Minibinder variants against an actinomycete anti-sigma factor antagonist

The target is an anti-sigma factor antagonist from Actinomycetes, or possibly one domain of it: MSTLTVTRRDSATGPVLDVTGSLDYDHASTLRHEVRLLALESGQCLSIDLSGLDFCDSSGISALLAARQHALAAGADIALLAVPANTLRIMSMVGLNRVFTIHPGTA

The starting binder has 64 residues: SEPETARALERFLRSIAEGSPRILPDLIDALGLAMRAIEADMEPSPEFLAMVQRIVRAYLESEQ

All structures and effects on binding here are computed predictions, presumably reasonable but not measured.

The first candidate changes binder leucine 31 to aspartate in helix 2 and tyrosine 59 to glutamate in helix 3, and scores below the start. Leu31 grazes target Ser58, Ile61 and Leu65, while Tyr59 rests on target Leu65 and hydrogen-bonds to Arg68. The variant cannot be placed reliably, perhaps because carboxylates suit this partly nonpolar surface poorly.

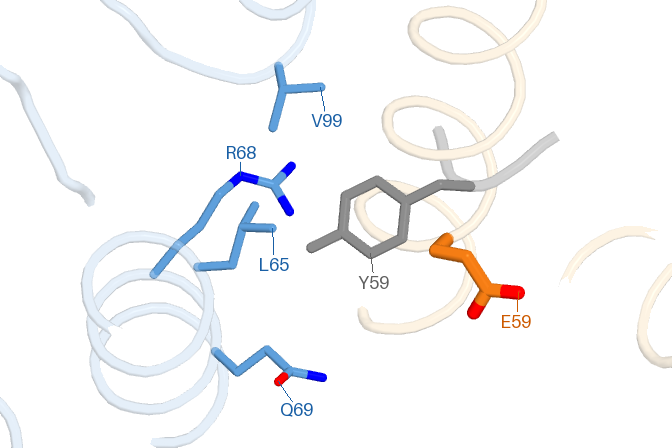
Tyrosine 59 to glutamate, overlaid on the earlier pose near target Leu65 and Arg68, with the old side chain gray, the new orange and target residues blue. Throughout, dashed lines are the polar contacts of just the one model drawn; the text counts only contacts that most of the models share.

Changing leucine 24 to phenylalanine in helix 2 and proline 44 to aspartate in the following loop is predicted to be deleterious. The original residues lie against target Gln69 and Met93, respectively. No dependable pose emerges to show which substitution matters.

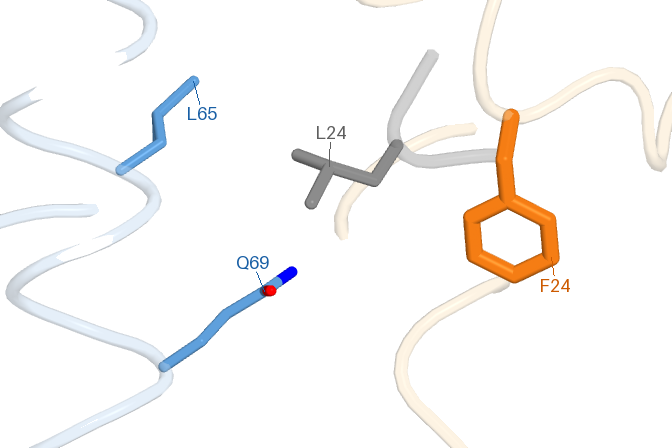
Leucine 24 to phenylalanine, near target Leu65 and Gln69.

Methionine 42 to proline in the loop, with glutamate 63 to glutamine in helix 3, scores far above the start. Met42 has no stable partner, whereas the Pro42 backbone hydrogen-bonds to target Arg89, possibly because proline stiffens the loop. Position 63 trades a salt bridge with target Arg68 for a glancing contact with Gln69. Binder Ile28 also gains contacts with target Ser58 and Ser59, and binder Leu31 settles onto target Ile61. Neither substitution can be credited alone, and both pass into the incumbent, the best design so far.

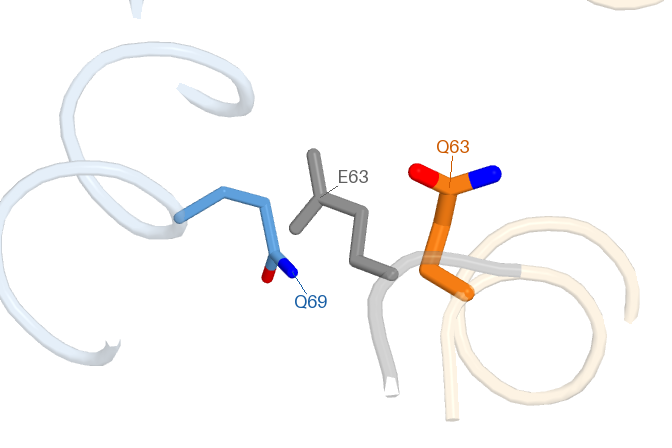
Glutamate 63 to glutamine near target Gln69, with the old binder overlaid on the new pose.

Isoleucine 28 to glutamate in helix 2, with aspartate 41 to asparagine in the loop, is inferior by the score. Glu28 keeps the backbone hydrogen bond to target Ser58 and adds a hydrogen bond to Ser59. However, position 41 loses its light touch on target Arg89, and binder Glu39 leaves target Ile90, so the cost may lie near the loop.

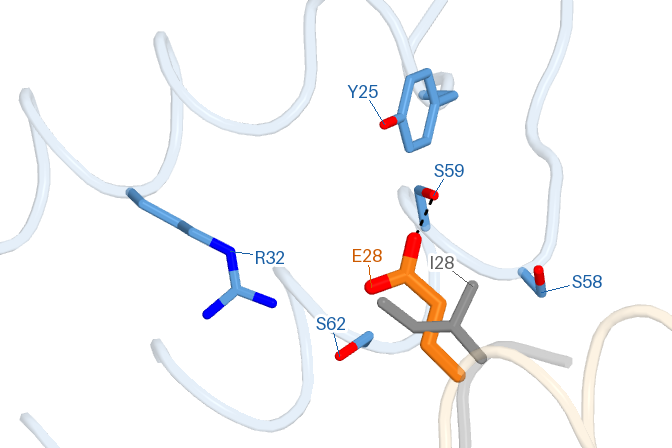
Isoleucine 28 to glutamate, near target Ser58, Ser59 and Ser62.

For leucine 27 to isoleucine in helix 2 and leucine 60 to tyrosine in helix 3, the predicted effect is negative. Position 27 still lacks a stable contact, and position 60 still meets target Val99. The binder shifts, perhaps to accommodate the larger ring, and its Ile28 loses contacts with target Ser58, Ser59 and Ser62.

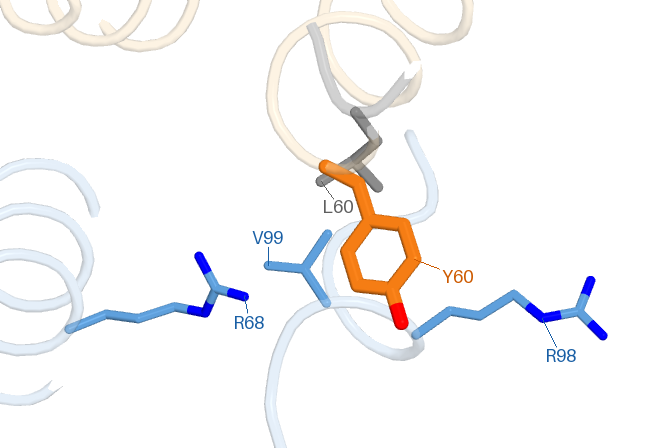
Leucine 60 to tyrosine near target Arg68, Arg98 and Val99, shown in the new pose.

Combining isoleucine 28 to glutamate with leucine 31 to serine scores far below the incumbent. The original side chains cover the target's serine patch and Ile61, and the variant has no reliable placement. A small, polar residue at binder position 31 plausibly leaves target Ile61 uncovered.

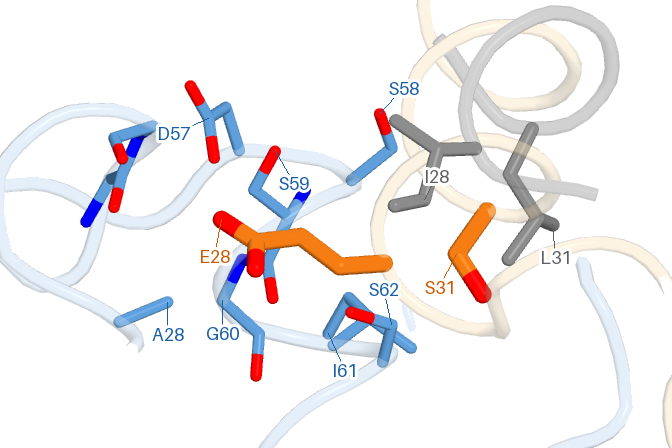
Isoleucine 28 to glutamate and leucine 31 to serine, overlaid on the earlier pose near target Ser58, Ile61 and Ser62.

Aspartate 41 to valine, with leucine 49 to tyrosine in helix 3, is computed to be strongly unfavorable. Val41 loses touch with target Arg89, while Tyr49 reaches target Val94 as well as leucine's partner, Met93. The binder moves, and its Ile28 gives up serine contacts for target Gln69. The added packing may come at the expense of alignment.

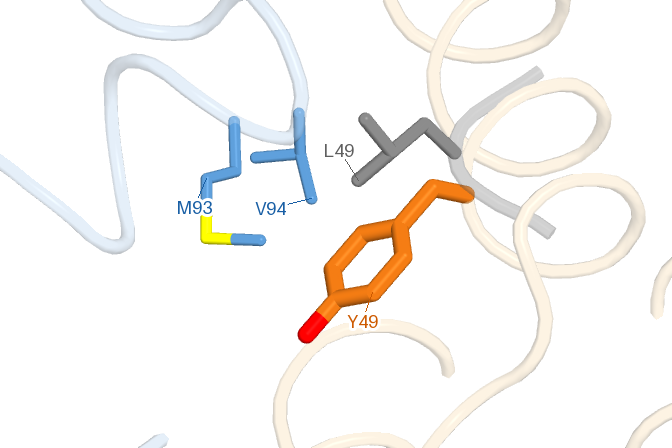
Leucine 49 to tyrosine, near target Met93 and Val94.

Leucine 31 to lysine alone is predicted to be highly deleterious. Leucine sits against target Ile61, while lysine yields no trustworthy pose, suggesting that this nonpolar spot cannot accommodate a charge.

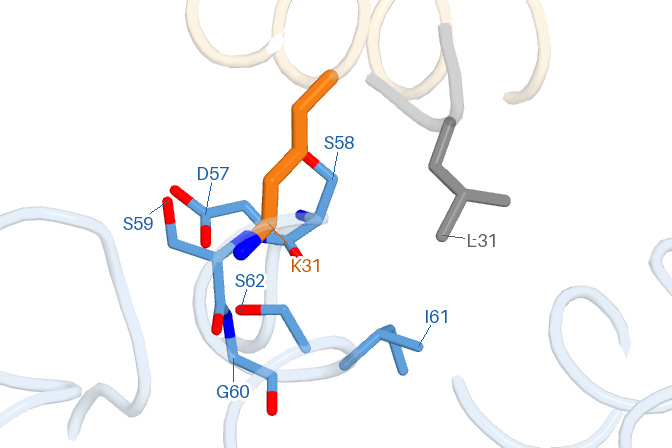
Leucine 31 to lysine, overlaid on the earlier pose near target Ser58 and Ile61.

A candidate with leucine 24 to phenylalanine and proline 42 to asparagine is far inferior by the score. Where Leu24 only brushes target Ser62, Phe24 lies against target Leu65 and Gln69. But the loop's bond to target Arg89 disappears, and binder Ile28 and Leu31 lose contacts too. These losses appear to outweigh the ring's packing.

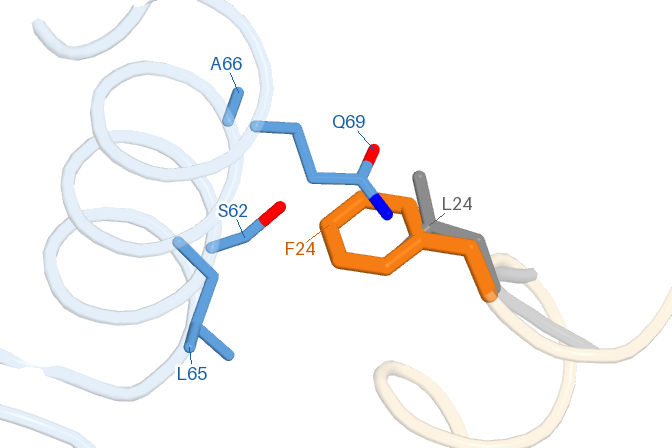
Leucine 24 to phenylalanine near target Ser62, Leu65 and Gln69, shown in the new pose.

The predicted effect of aspartate 41 to glutamate with tyrosine 59 to serine is strongly negative. The loop side chain beside target Arg89 grows longer, and the ring covering target Leu65 is removed. Either could matter, as the resulting pose is too uncertain to interpret.

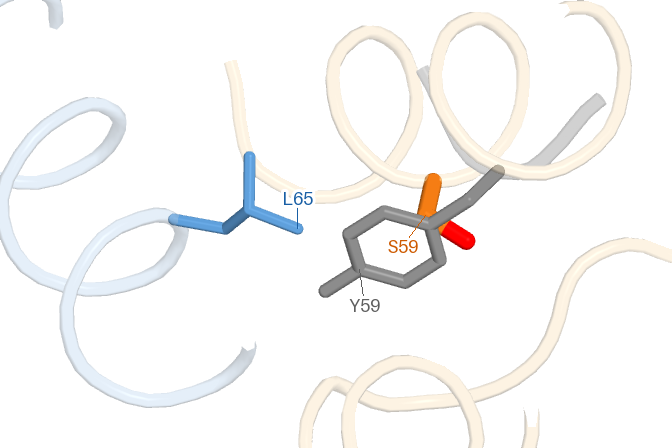
Tyrosine 59 to serine, overlaid on the earlier pose near target Leu65.

Leucine 60 to valine is predicted to be beneficial and joins the incumbent. Both side chains rest on target Val99, so the contacts do not explain the gain. A compact nonpolar residue may simply fit more easily, consistent with the earlier tyrosine result.

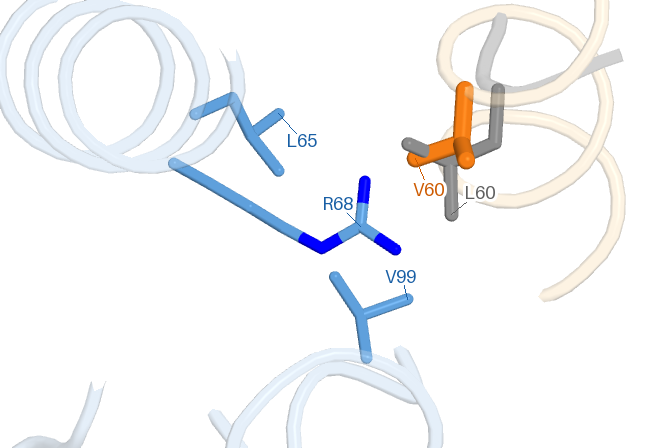
Leucine 60 to valine, near target Leu65, Arg68 and Val99.

Changing glutamine 53 to glutamate and valine 60 to glutamate, both in helix 3, scores far below the new incumbent. Gln53 hydrogen-bonds to the backbone of target Met93 and lies along Val94 and Gly95. Glutamate cannot donate such a bond, and at position 60 it would bring charge to target Val99. Either could account for the lack of a credible pose.

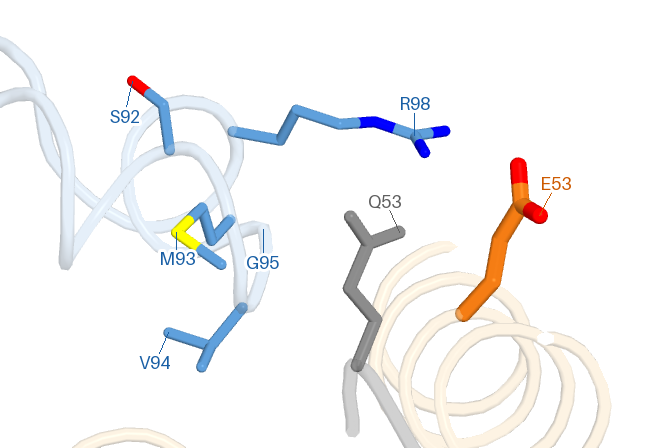
Glutamine 53 to glutamate, near target Met93, Val94 and Gly95.

Methionine 35 to arginine in helix 2 is computed to be very unfavorable. Methionine nestles among target Asp57, Ser58, Ile61 and Ile90, whereas arginine gives no reliable complex. The nearby aspartate probably cannot compensate for burying a charge between isoleucines.

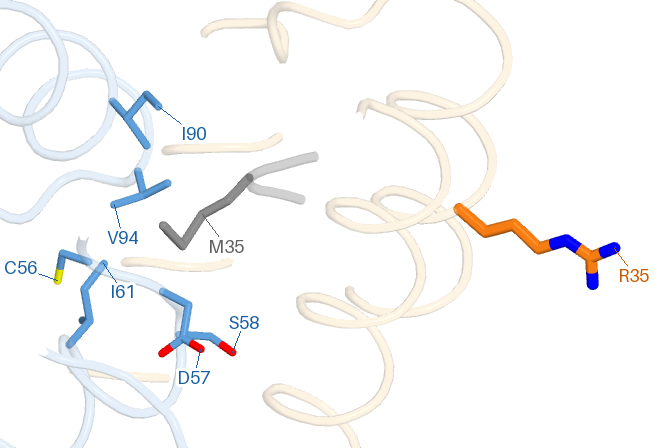
Methionine 35 to arginine, overlaid on the earlier pose near target Asp57, Ile61 and Ile90.

Isoleucine 28 to tryptophan, with arginine 57 to tyrosine in helix 3, is far inferior by the score. Removing binder Arg57 should relieve repulsion from target Arg98, yet the variant cannot be placed with confidence. Tryptophan may be too bulky for isoleucine's place against the target serines.

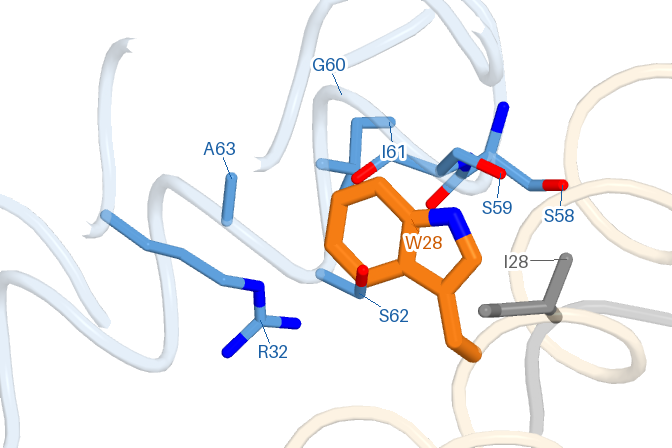
Isoleucine 28 to tryptophan, overlaid on the earlier pose near target Ser58, Ser59 and Ser62.

On its own, aspartate 41 to threonine has a strongly negative predicted effect. The faint contact with target Arg89 goes, the binder shifts, and its Ile28 leaves target Ser58 and Ser59. So slight a contact hardly explains this. Aspartate may instead support the loop's shape, which would also fit the poorer candidates carrying asparagine, valine or glutamate here.

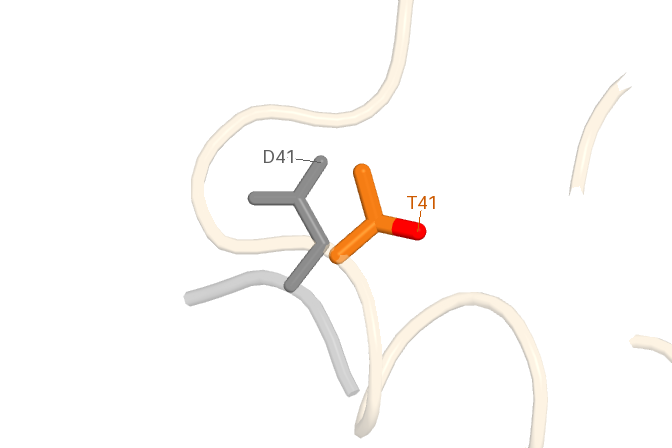
Aspartate 41 to threonine, with the old binder overlaid on the new pose.

Valine 52 to alanine in helix 3 scores far below the incumbent. Alanine still touches target Val94, but the pose changes and binder Ile28 parts from target Ser58 and Ser59. Valine's bulk may brace the binder in position.

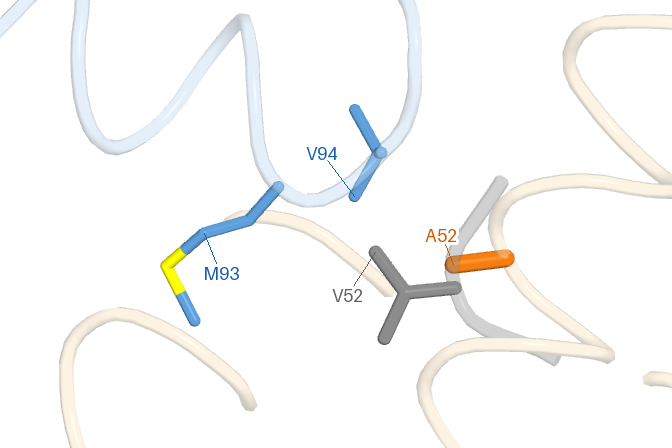
Valine 52 to alanine, near target Met93 and Val94.

Leucine 24 to histidine with proline 42 to glutamine is predicted to be severely deleterious. Leu24 only skims target Arg32 and Ser62, while Pro42 bonds through its backbone to target Arg89. No dependable pose remains. Losing proline is a plausible cause, although both candidates that remove it also alter position 24.

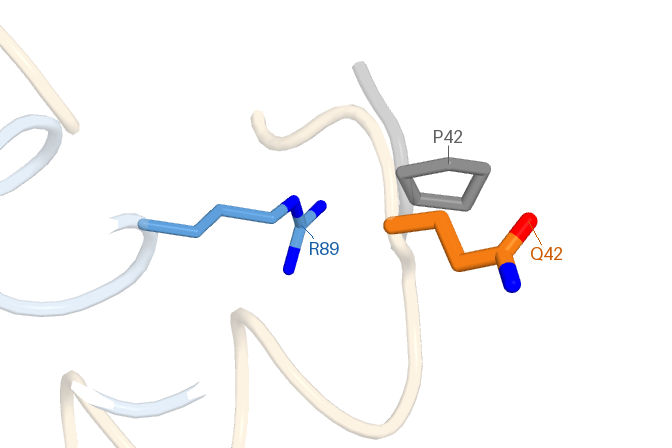
Proline 42 to glutamine, near target Arg89.

Leucine 31 to arginine is computed to be highly unfavorable. Leucine's fit against target Ser58 and Ile61 gives way to an uncertain placement. As with aspartate, serine and lysine, this points to a need for a hydrophobic side chain.

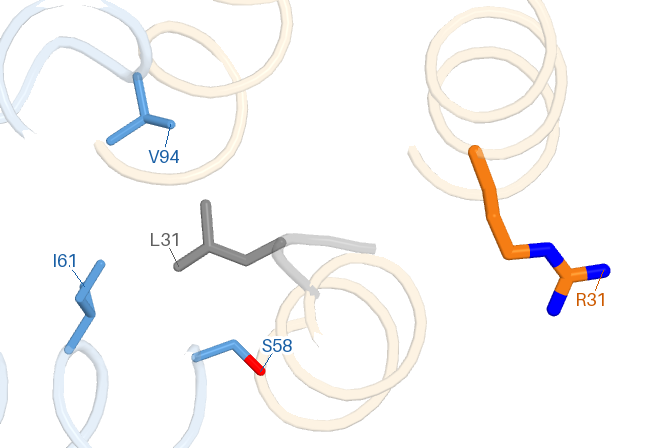
Leucine 31 to arginine, overlaid on the earlier pose near target Ser58, Ile61 and Val94.

Leucine 27 to phenylalanine with isoleucine 28 to glutamate is superior by the score, and both substitutions are kept. Leu27 scarcely reaches target Ser62, whereas Phe27 lies against both that serine and target Leu65. Glu28 preserves isoleucine's packing and backbone bond to target Ser58, and adds hydrogen bonds to Ser59 and Ser62, whose hydroxyls suit a carboxylate. Binder Gln63 also gains a backbone hydrogen bond to target Gln69. Since Glu28 appears in poorer candidates too, its value may depend on the accompanying substitution.

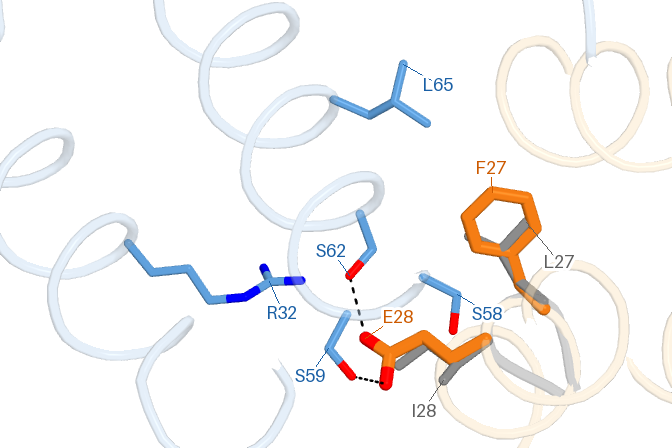
Leucine 27 to phenylalanine and isoleucine 28 to glutamate, near target Ser58, Ser59, Ser62 and Leu65.

The best design carries Phe27, Glu28, Pro42, Val60 and Gln63, has a confidently predicted interface, and scores far above the start: SEPETARALERFLRSIAEGSPRILPDFEDALGLAMRAIEADPEPSPEFLAMVQRIVRAYVESQQ

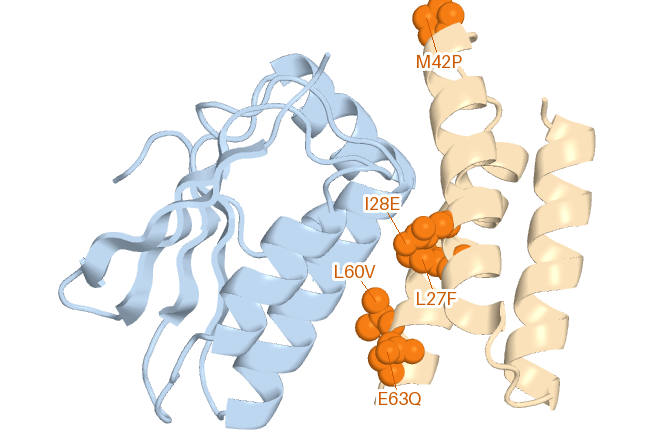
The whole final complex, with the target pale blue, the binder pale orange and side chains that differ from the start as orange spheres.

For this target, the predictions favor a hydrophobic center: binder Leu31 and Met35 against target Ile61, binder Val52 and Val56 against target Val94, and binder Ile38, Pro44 and Leu49 around target Met93. Aromatic residues at binder positions 27 and 59 cover target Leu65, and a compact valine at 60 suits target Val99.

Around that center, they favor hydrogen bonds from binder Glu28, alongside Phe27, to the target serines, from binder Gln53 to the target's Met93 backbone and Arg98, and from binder Gln63 to target Gln69. The binder loop does best with Asp41 and Pro42 beside target Arg89. Single substitutions argue most clearly against positive charge at 31 or 35, shrinking Val52 and replacing Asp41. Paired substitutions argue more tentatively against other polar residues at 31, large rings at 28, 49 or 60, and carboxylates at 44, 53, 59 or 60.